# Fitting a Nanobody to an Anti-Sigma Factor Antagonist

The surface covered by this nanobody lay on an anti-sigma factor antagonist from Rhodospirillales. It consisted mostly of helices, which presented a patch of nonpolar side chains, bordered by loops carrying acidic residues.

Target sequence: MDYTVRDNGGVRELELRGQMTFEADAGFREILAEWEKGGVAECVLNLSAVEYMDSAGLGLLVLANNAAKRTGVVFRLKHPRGQVRELIEISEFHTLIPCEF

Starting nanobody: QVQLQESGGGLVQPGGSLRLSCAASGGTDEVLGMSWVRQAPGEGREWVSSILSYKGLIFYADSVKGRFTIARDNVKNTLYLLMDSLKSDDTAVYYCAKLTMSPSGRVTKHWGQGTQVTVSS

Predicted starting complex, target first:
């Protein structure tokens, strides 16, 4: 999993690409480490280029949401597509983490 | 085919406790996780709690956090919901759900028939 960072006025948007599986853990740790430093008020994960997600991917989202609550970062998702959108909708993750479709 | 059978519902007074069980059987697809979902009369379904296959991660709706405990017994293939400090607004039909994924990546949610929980003085 790769990502591109776009910062605008304290809002950090990350465009994720590839697959959200157990291999995405390193990328998520990098993202969360920046939250511990402060200077990020809101983080948006753009999921439009994520091709696939499994239970590990859902777990990483849970861990990120917990870290956001701990650090005071406003955390939300946007634009899941295909299988990823289906998984988020059917698992009802959009009721846990704000998600713009 | 996945089969889910809930039990343990009943009538209880406010402040009381119940333990719900969901016996699971069947199916060959990968299990992503299991959940409890409830539906009060005249309302939509409300997600309550989930346990993921990934590291057994557990999470709860804010409305039940600190009062409800989800657990899974892999030997008995049974999901539990321990409900403490019950309130009248916990009154609902409680459904067990299981989330599976086919080898092609197709996601399916399987539901039980539900068990009624009524909290009334």
């Amino acid at each position: 999993m790769d990502y591109t960072v776009r910062d605008n006025g304290g809002v950090r948007e990350l465009e994720l690409r590839g697959q959200m599986t157990f291999e995405a853990d390193a990328g998520f740790r990098e993202i969360l480490a920046e939250w511990e430093k402060g200077g990020v008020a809101e983080c948006v994960l753009n999921l439009s280029a994520v091709e696939y997600m499994d239970s590990a991917g859902l777990g990483l989202l849970v861990l990120a949401n917990n870290a956001a609550k701990r650090t005071g970062v406003v955390f939300r998702l946007k634009h899941p597509r295909g299988q990823v959108r289906e998984l988020i909708e059917i698992s009802e993750f959009h009721t846990l983490i704000p998600c713009e479709f | 085919q996945v089969q889910l059978q809930e039990s343990g519902g009943g009538l209880v007074q406010p402040g009381g406790s119940l333990r719900l069980s969901c016996a699971a059987s069947g199916g060959t697809d990968e299990v992503l996780g299991m959940s409890w979902v409830r539906q009060a009369p005249g309302e939509g379904r409300e997600w309550v709690s989930s346990i993921l296959s990934y590291k057994g991660l557990i999470f709860y709706a804010d409305s039940v956090k600190g009062r409800f405990t989800i657990a899974r017994d892999n030997v008995k293939n049974t999901l539990y919901l321990l409900m403490d400090s019950l309130k009248s607004d916990d009154t609902a039909v409680y459904y067990c759900a299981k989330l599976t994924m086919s080898p092609s990546g197709r996601v399916t949610k399987h539901w039980g028939q539900g068990t009624q929980v009524t909290v009334s003085s």

Residues are numbered sequentially along each chain, without an antibody numbering scheme. At the start, the binder's first complementarity-determining region (CDR1) met target Ser55. CDR2 lay along target residues Ser55 to Leu63 and reached Phe93 and Leu96, while CDR3 spanned the target from Tyr52 to Glu92.

All structures and outcomes were computed, and none was confirmed by experiment. Each mutant was made from, and compared with, the best design so far, called the baseline.

## Contacts around target Ser55 and Glu92

The mutant combining Y54N and K109N was predicted to bind far more loosely than the baseline. Binder Tyr54 had packed against target Ser55, Ala56 and Gly59, with a backbone hydrogen bond to Ser55. Binder Lys109 had formed a salt bridge with target Glu92 and a hydrogen bond to the backbone of target Ile90. Asparagine offers neither a ring nor a charge, but the mutant could not be placed reliably, and neither mutation could be blamed alone.

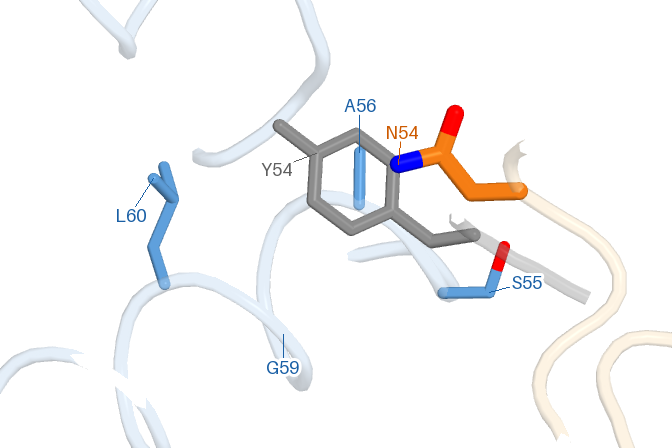
Y54N beside target Ser55, Ala56 and Gly59, with the old side chain in gray, the new one in orange and target residues in blue. Here and below, any dashes link polar atoms that lie close in one sampled model; only those that persist from model to model count as bonds in the text.

Calculations indicated that L32T with K109V strongly disfavored complex formation. Binder Leu32 had rested on target Ser55 and made a backbone hydrogen bond to it. Valine could not have replaced the charge of Lys109, but with two mutations and no dependable structure, the cause remained uncertain.

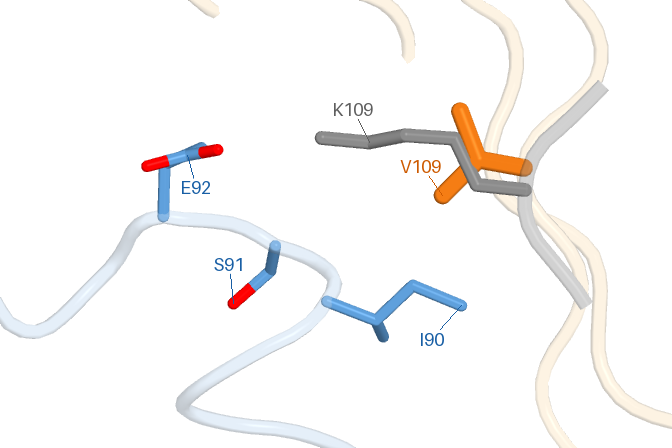
K109V beside target Ile90, Ser91 and Glu92.

## CDR2 near target Val62

With L57T, predicted target engagement improved. Binder Leu57 had touched target Gly59 and Leu63, whereas threonine lay against Val62. Elsewhere, binder Ser53 gained a backbone hydrogen bond to target Ser55, binder Tyr54 reached target Phe22, and binder Val107 reached target Glu86. Threonine branches at its beta carbon, close to the backbone, and this shape may have helped the nanobody settle. L57T entered the baseline.

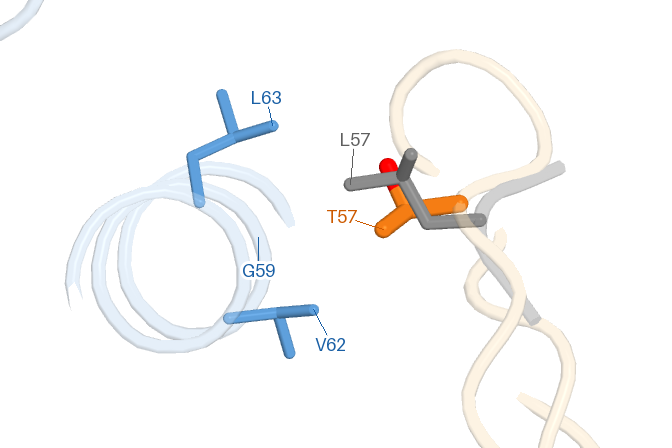
L57T beside target Gly59, Val62 and Leu63.

The neighboring mutation, I58T, left predicted binding about where it was. Binder Ile58 had made no consistent target contact, and threonine only grazed target Val62. This side chain apparently contributed little to the interface, and isoleucine was retained.

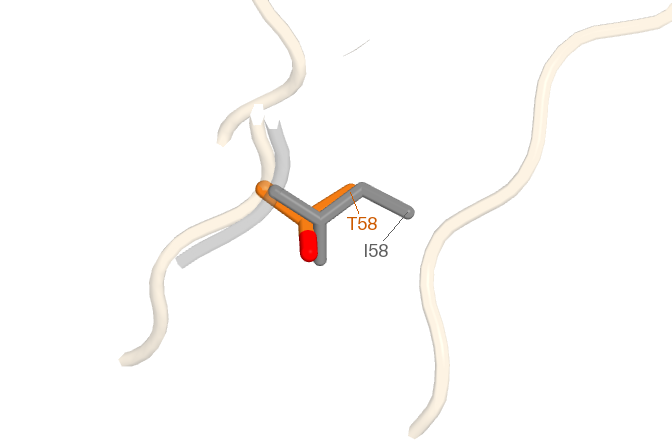
I58T, with no target residue near enough to be drawn.

## The target's Tyr52 loop and adjoining helix

The M101W mutant was expected to bind much more weakly than the baseline. Binder Met101 had packed against target Tyr52; tryptophan kept that contact and added target Gln83. Although binder Trp47 also gained contact with target Glu92, packing was lost between binder Leu32 and target Ser55, and between binder Val107 and target Glu86. The bulky ring may have made room for itself by shifting the rest of the interface.

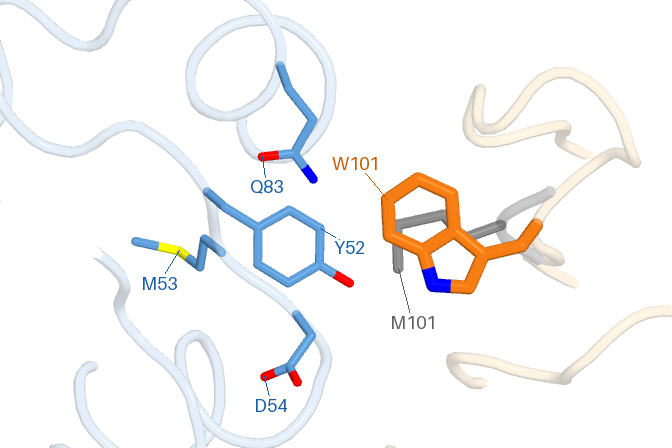
M101W beside target Tyr52, Asp54 and Gln83.

Between the baseline and the mutant carrying L32H and Y54I, the better predicted binder was the baseline, by a wide margin. Both original residues had contacted target Ser55, and the tyrosine had also covered target Phe22 and Ala56. The replacements probably disturbed this cluster, although no trustworthy arrangement emerged to show how.

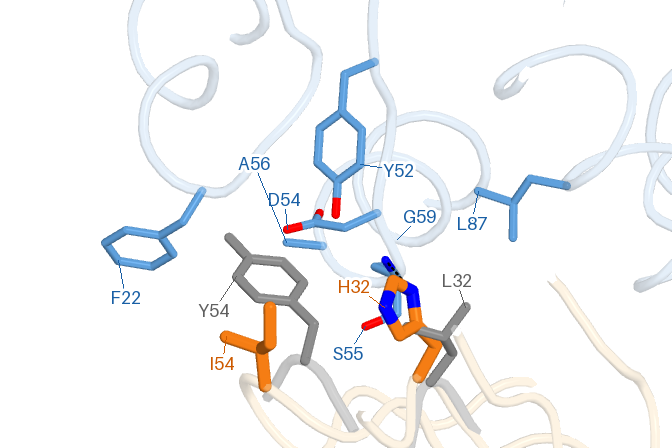
Y54I and L32H among target Phe22, Ser55, Ala56 and Leu87.

## The target surface from Gln83 to Leu96

F59W was predicted to loosen binding greatly. Like binder Phe59, tryptophan contacted target Val62, Phe93 and Leu96. However, binder Ser53 lost its hydrogen bond to target Ser55, binder Asp62 its salt bridge with target Lys69, and binder Val107 its packing against target Glu86. The nonpolar patch seemed to accept a larger ring only at a cost elsewhere.

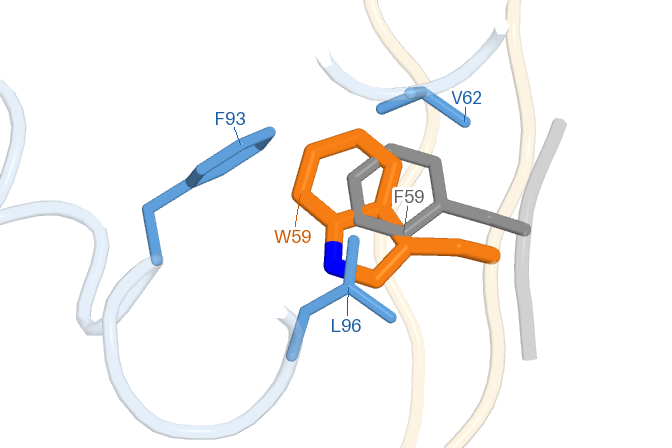
F59W against target Val62, Phe93 and Leu96.

In the calculations, V31T together with T108K favored complex formation. Binder position 31 had no consistent target contact before or after, and position 108 merely brushed target Ile90 in both forms. A close approach between like charges, binder Glu30 and target Asp54, disappeared. Relief of that repulsion may have helped, as may a positive charge near an acidic surface, but the credit could not be divided. Both mutations joined the baseline.

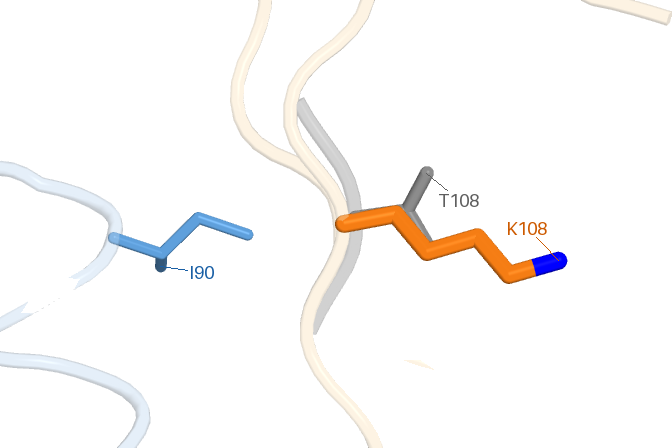
T108K near target Ile90.

Modelled engagement after V107L was comparable to the baseline. Both side chains lay against target Glu86, Leu87 and Ile90. There was apparently room for a slightly larger aliphatic residue, but it reached no new partner, and valine stayed.

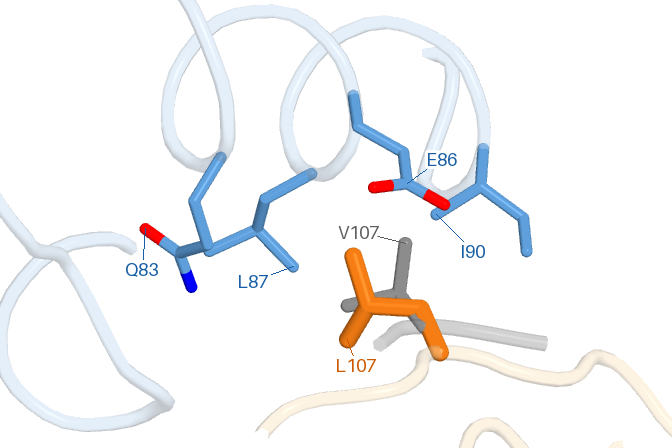
V107L beside target Glu86, Leu87 and Ile90.

The charge reversal K108D impaired predicted binding. Aspartate, like lysine, scarcely met target Ile90, so direct contacts did not explain the difference. Longer-range repulsion from acidic residues such as target Glu86 and Glu92 was one plausible cause.

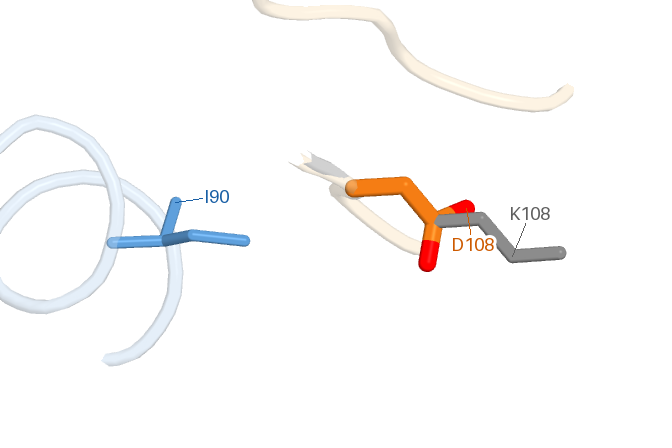
K108D near target Ile90.

The mutant with F59R and L99N was expected to show far weaker binding. Binder Phe59 had covered target Val62, Phe93 and Leu96, and binder Leu99 had rested against target Ile90 and Ser91. Burying charged or polar groups on a largely nonpolar surface is costly because they must give up water. That cost could have applied to either mutation, and the mutant had no reliable placement.

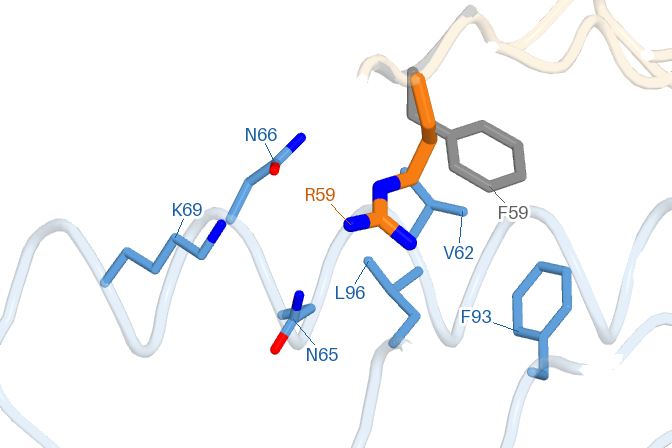
F59R, with the mutant laid onto the earlier design's pose, near target Val62, Lys69, Phe93 and Leu96.

## CDR3 between target Tyr52 and Glu92

Of the baseline and the M101V mutant, the baseline was by far the better predicted binder. Binder Met101 had packed against target Tyr52 and Asp54, whereas valine hardly reached the tyrosine. Taken with the tryptophan result, this suggested a site suited to a long, slender, flexible side chain.

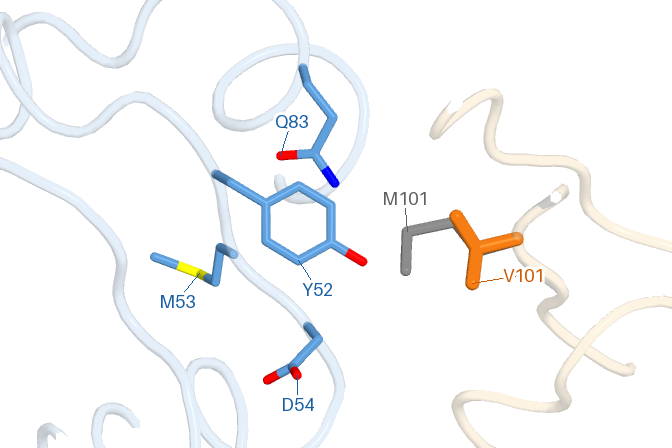
M101V beside target Tyr52, Met53 and Asp54.

Combining V107L with K109Q gave a much looser predicted complex. Leucine kept the contacts of valine, and glutamine still packed against target Ile90 and hydrogen-bonded to its backbone. The salt bridge with target Glu92 vanished, however, as did the backbone hydrogen bonds from binder Leu32 and Ser53 to target Ser55. Because V107L alone had been neutral on this baseline, K109Q was the likely cause, presumably through loss of charge.

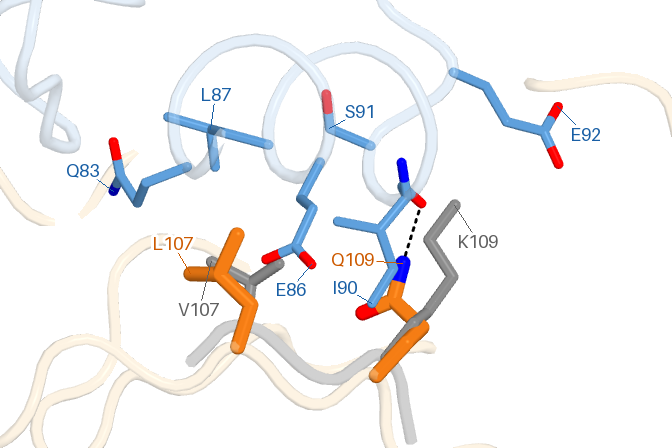
V107L and K109Q along target Glu86, Leu87, Ile90 and Glu92.

Calculations indicated that V107Y strongly disfavored association. Tyrosine preserved the packing against target Glu86, Leu87 and Ile90, and added hydrogen bonds to target Gln83 and the backbone of target Met53. These contacts did not account for the decline. The large ring may have imposed strain, or the new bonds may not have repaid the water they displaced.

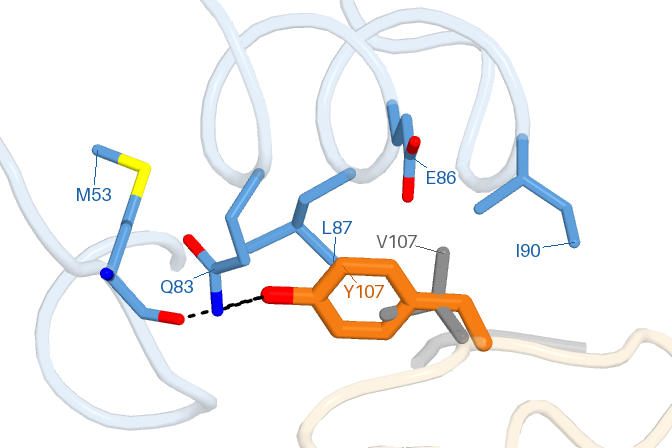
V107Y among target Met53, Gln83, Glu86, Leu87 and Ile90.

## CDR2 along the helix, and the rim of CDR3

With S53L, predicted engagement fell sharply. The backbone hydrogen bond between binder position 53 and target Ser55 persisted, so the contacts offered no explanation. A small polar residue may have been needed to maintain the shape of CDR2.

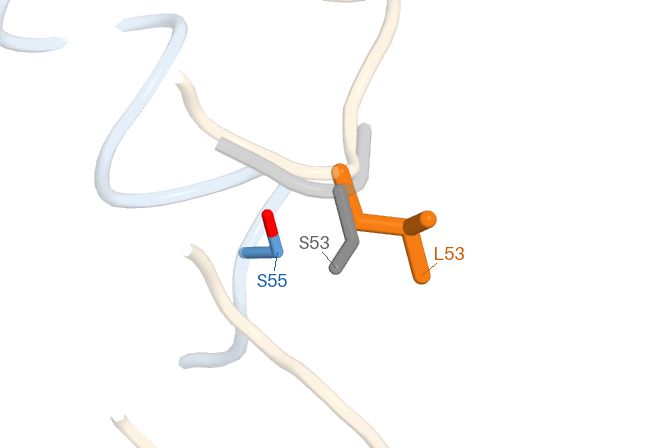
S53L beside target Ser55.

T57I, a further change in CDR2, improved predicted binding. Binder Thr57 had packed against target Val62, while isoleucine covered target Gly59, Val62 and Leu63, uniting the contacts seen with leucine and threonine. Isoleucine is nonpolar like the former and beta-branched like the latter, a combination that probably suited this helix face. It was carried into the baseline.

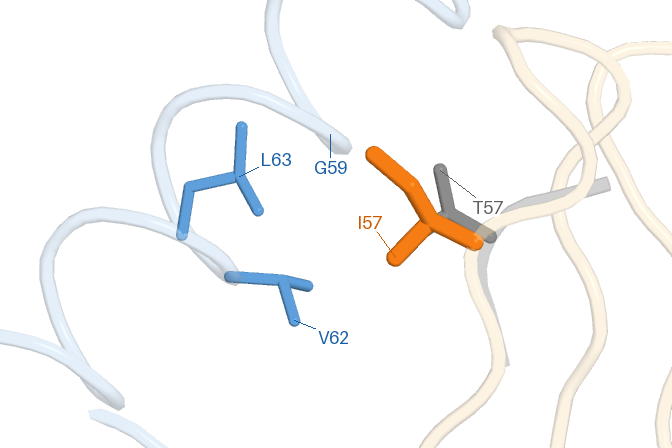
T57I beside target Gly59, Val62 and Leu63.

The mutant bearing G105H and K108F was expected to bind on a par with the baseline. Binder Gly105 had skimmed target Gln83, whereas histidine leaned on target Tyr52. Position 108 remained at the fringe of target Ile90, and binder Met101 lost contact with target Asp54. Gains and losses may have cancelled, and neither mutation was kept.

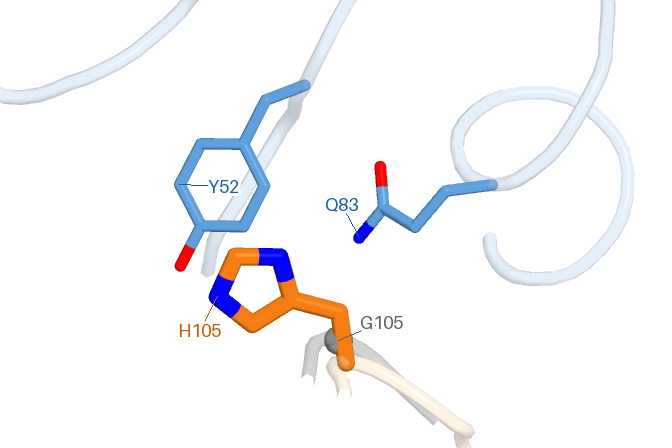
G105H near target Tyr52 and Gln83.

When L52H was set against the baseline, the predictions greatly preferred the baseline. Binder Leu52 had packed against target Leu58, and the histidine mutant could not be positioned with confidence. A polar, flat ring was probably a poor substitute in this contact between aliphatic side chains.

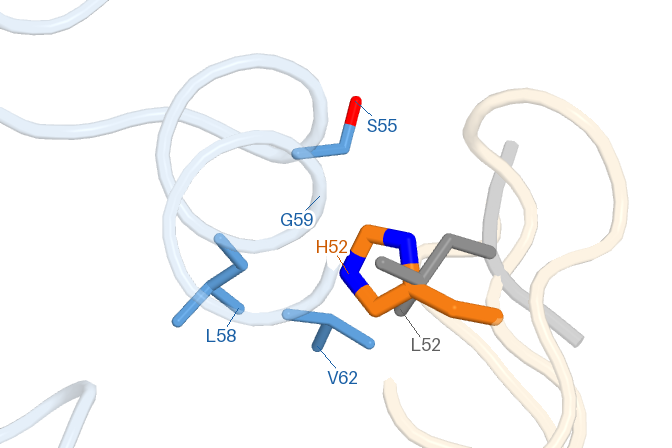
L52H beside target Ser55, Leu58, Gly59 and Val62.

## The whole interface

The best design carried V31T, L57I and T108K relative to the start. Its predicted binding was far better than that of the starting nanobody, and its interface was modelled with confidence.

Final sequence: QVQLQESGGGLVQPGGSLRLSCAASGGTDETLGMSWVRQAPGEGREWVSSILSYKGIIFYADSVKGRFTIARDNVKNTLYLLMDSLKSDDTAVYYCAKLTMSPSGRVKKHWGQGTQVTVSS

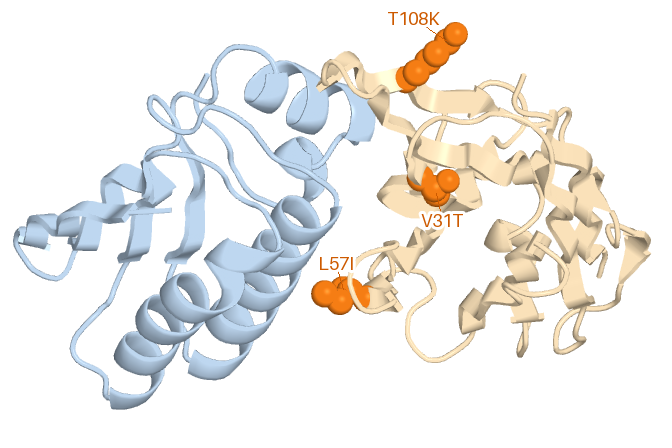
The final complex, with the target in pale blue, the binder in pale orange and the side chains of V31T, L57I and T108K as orange spheres.

The predictions favored a binder that covered the target's helices with closely fitted nonpolar side chains: Leu52 against target Leu58, beta-branched Ile57 across target Gly59, Val62 and Leu63, and Phe59 on target Val62, Phe93 and Leu96. Binder Leu32, Ser53 and Tyr54 surrounded target Ser55 with backbone hydrogen bonds. Serine was preferred to leucine at 53, while the evidence for Leu32 and Tyr54 came only from double mutants.

In CDR3, the predictions favored flexible methionine at 101 against target Tyr52 and Asp54, valine or leucine at 107, and a positive lysine at 109 to pair with target Glu92. They argued against larger aromatic rings at binder positions 59, 101 and 107, a short side chain at 101, histidine at 52, a negative charge at 108 and loss of the charge at 109.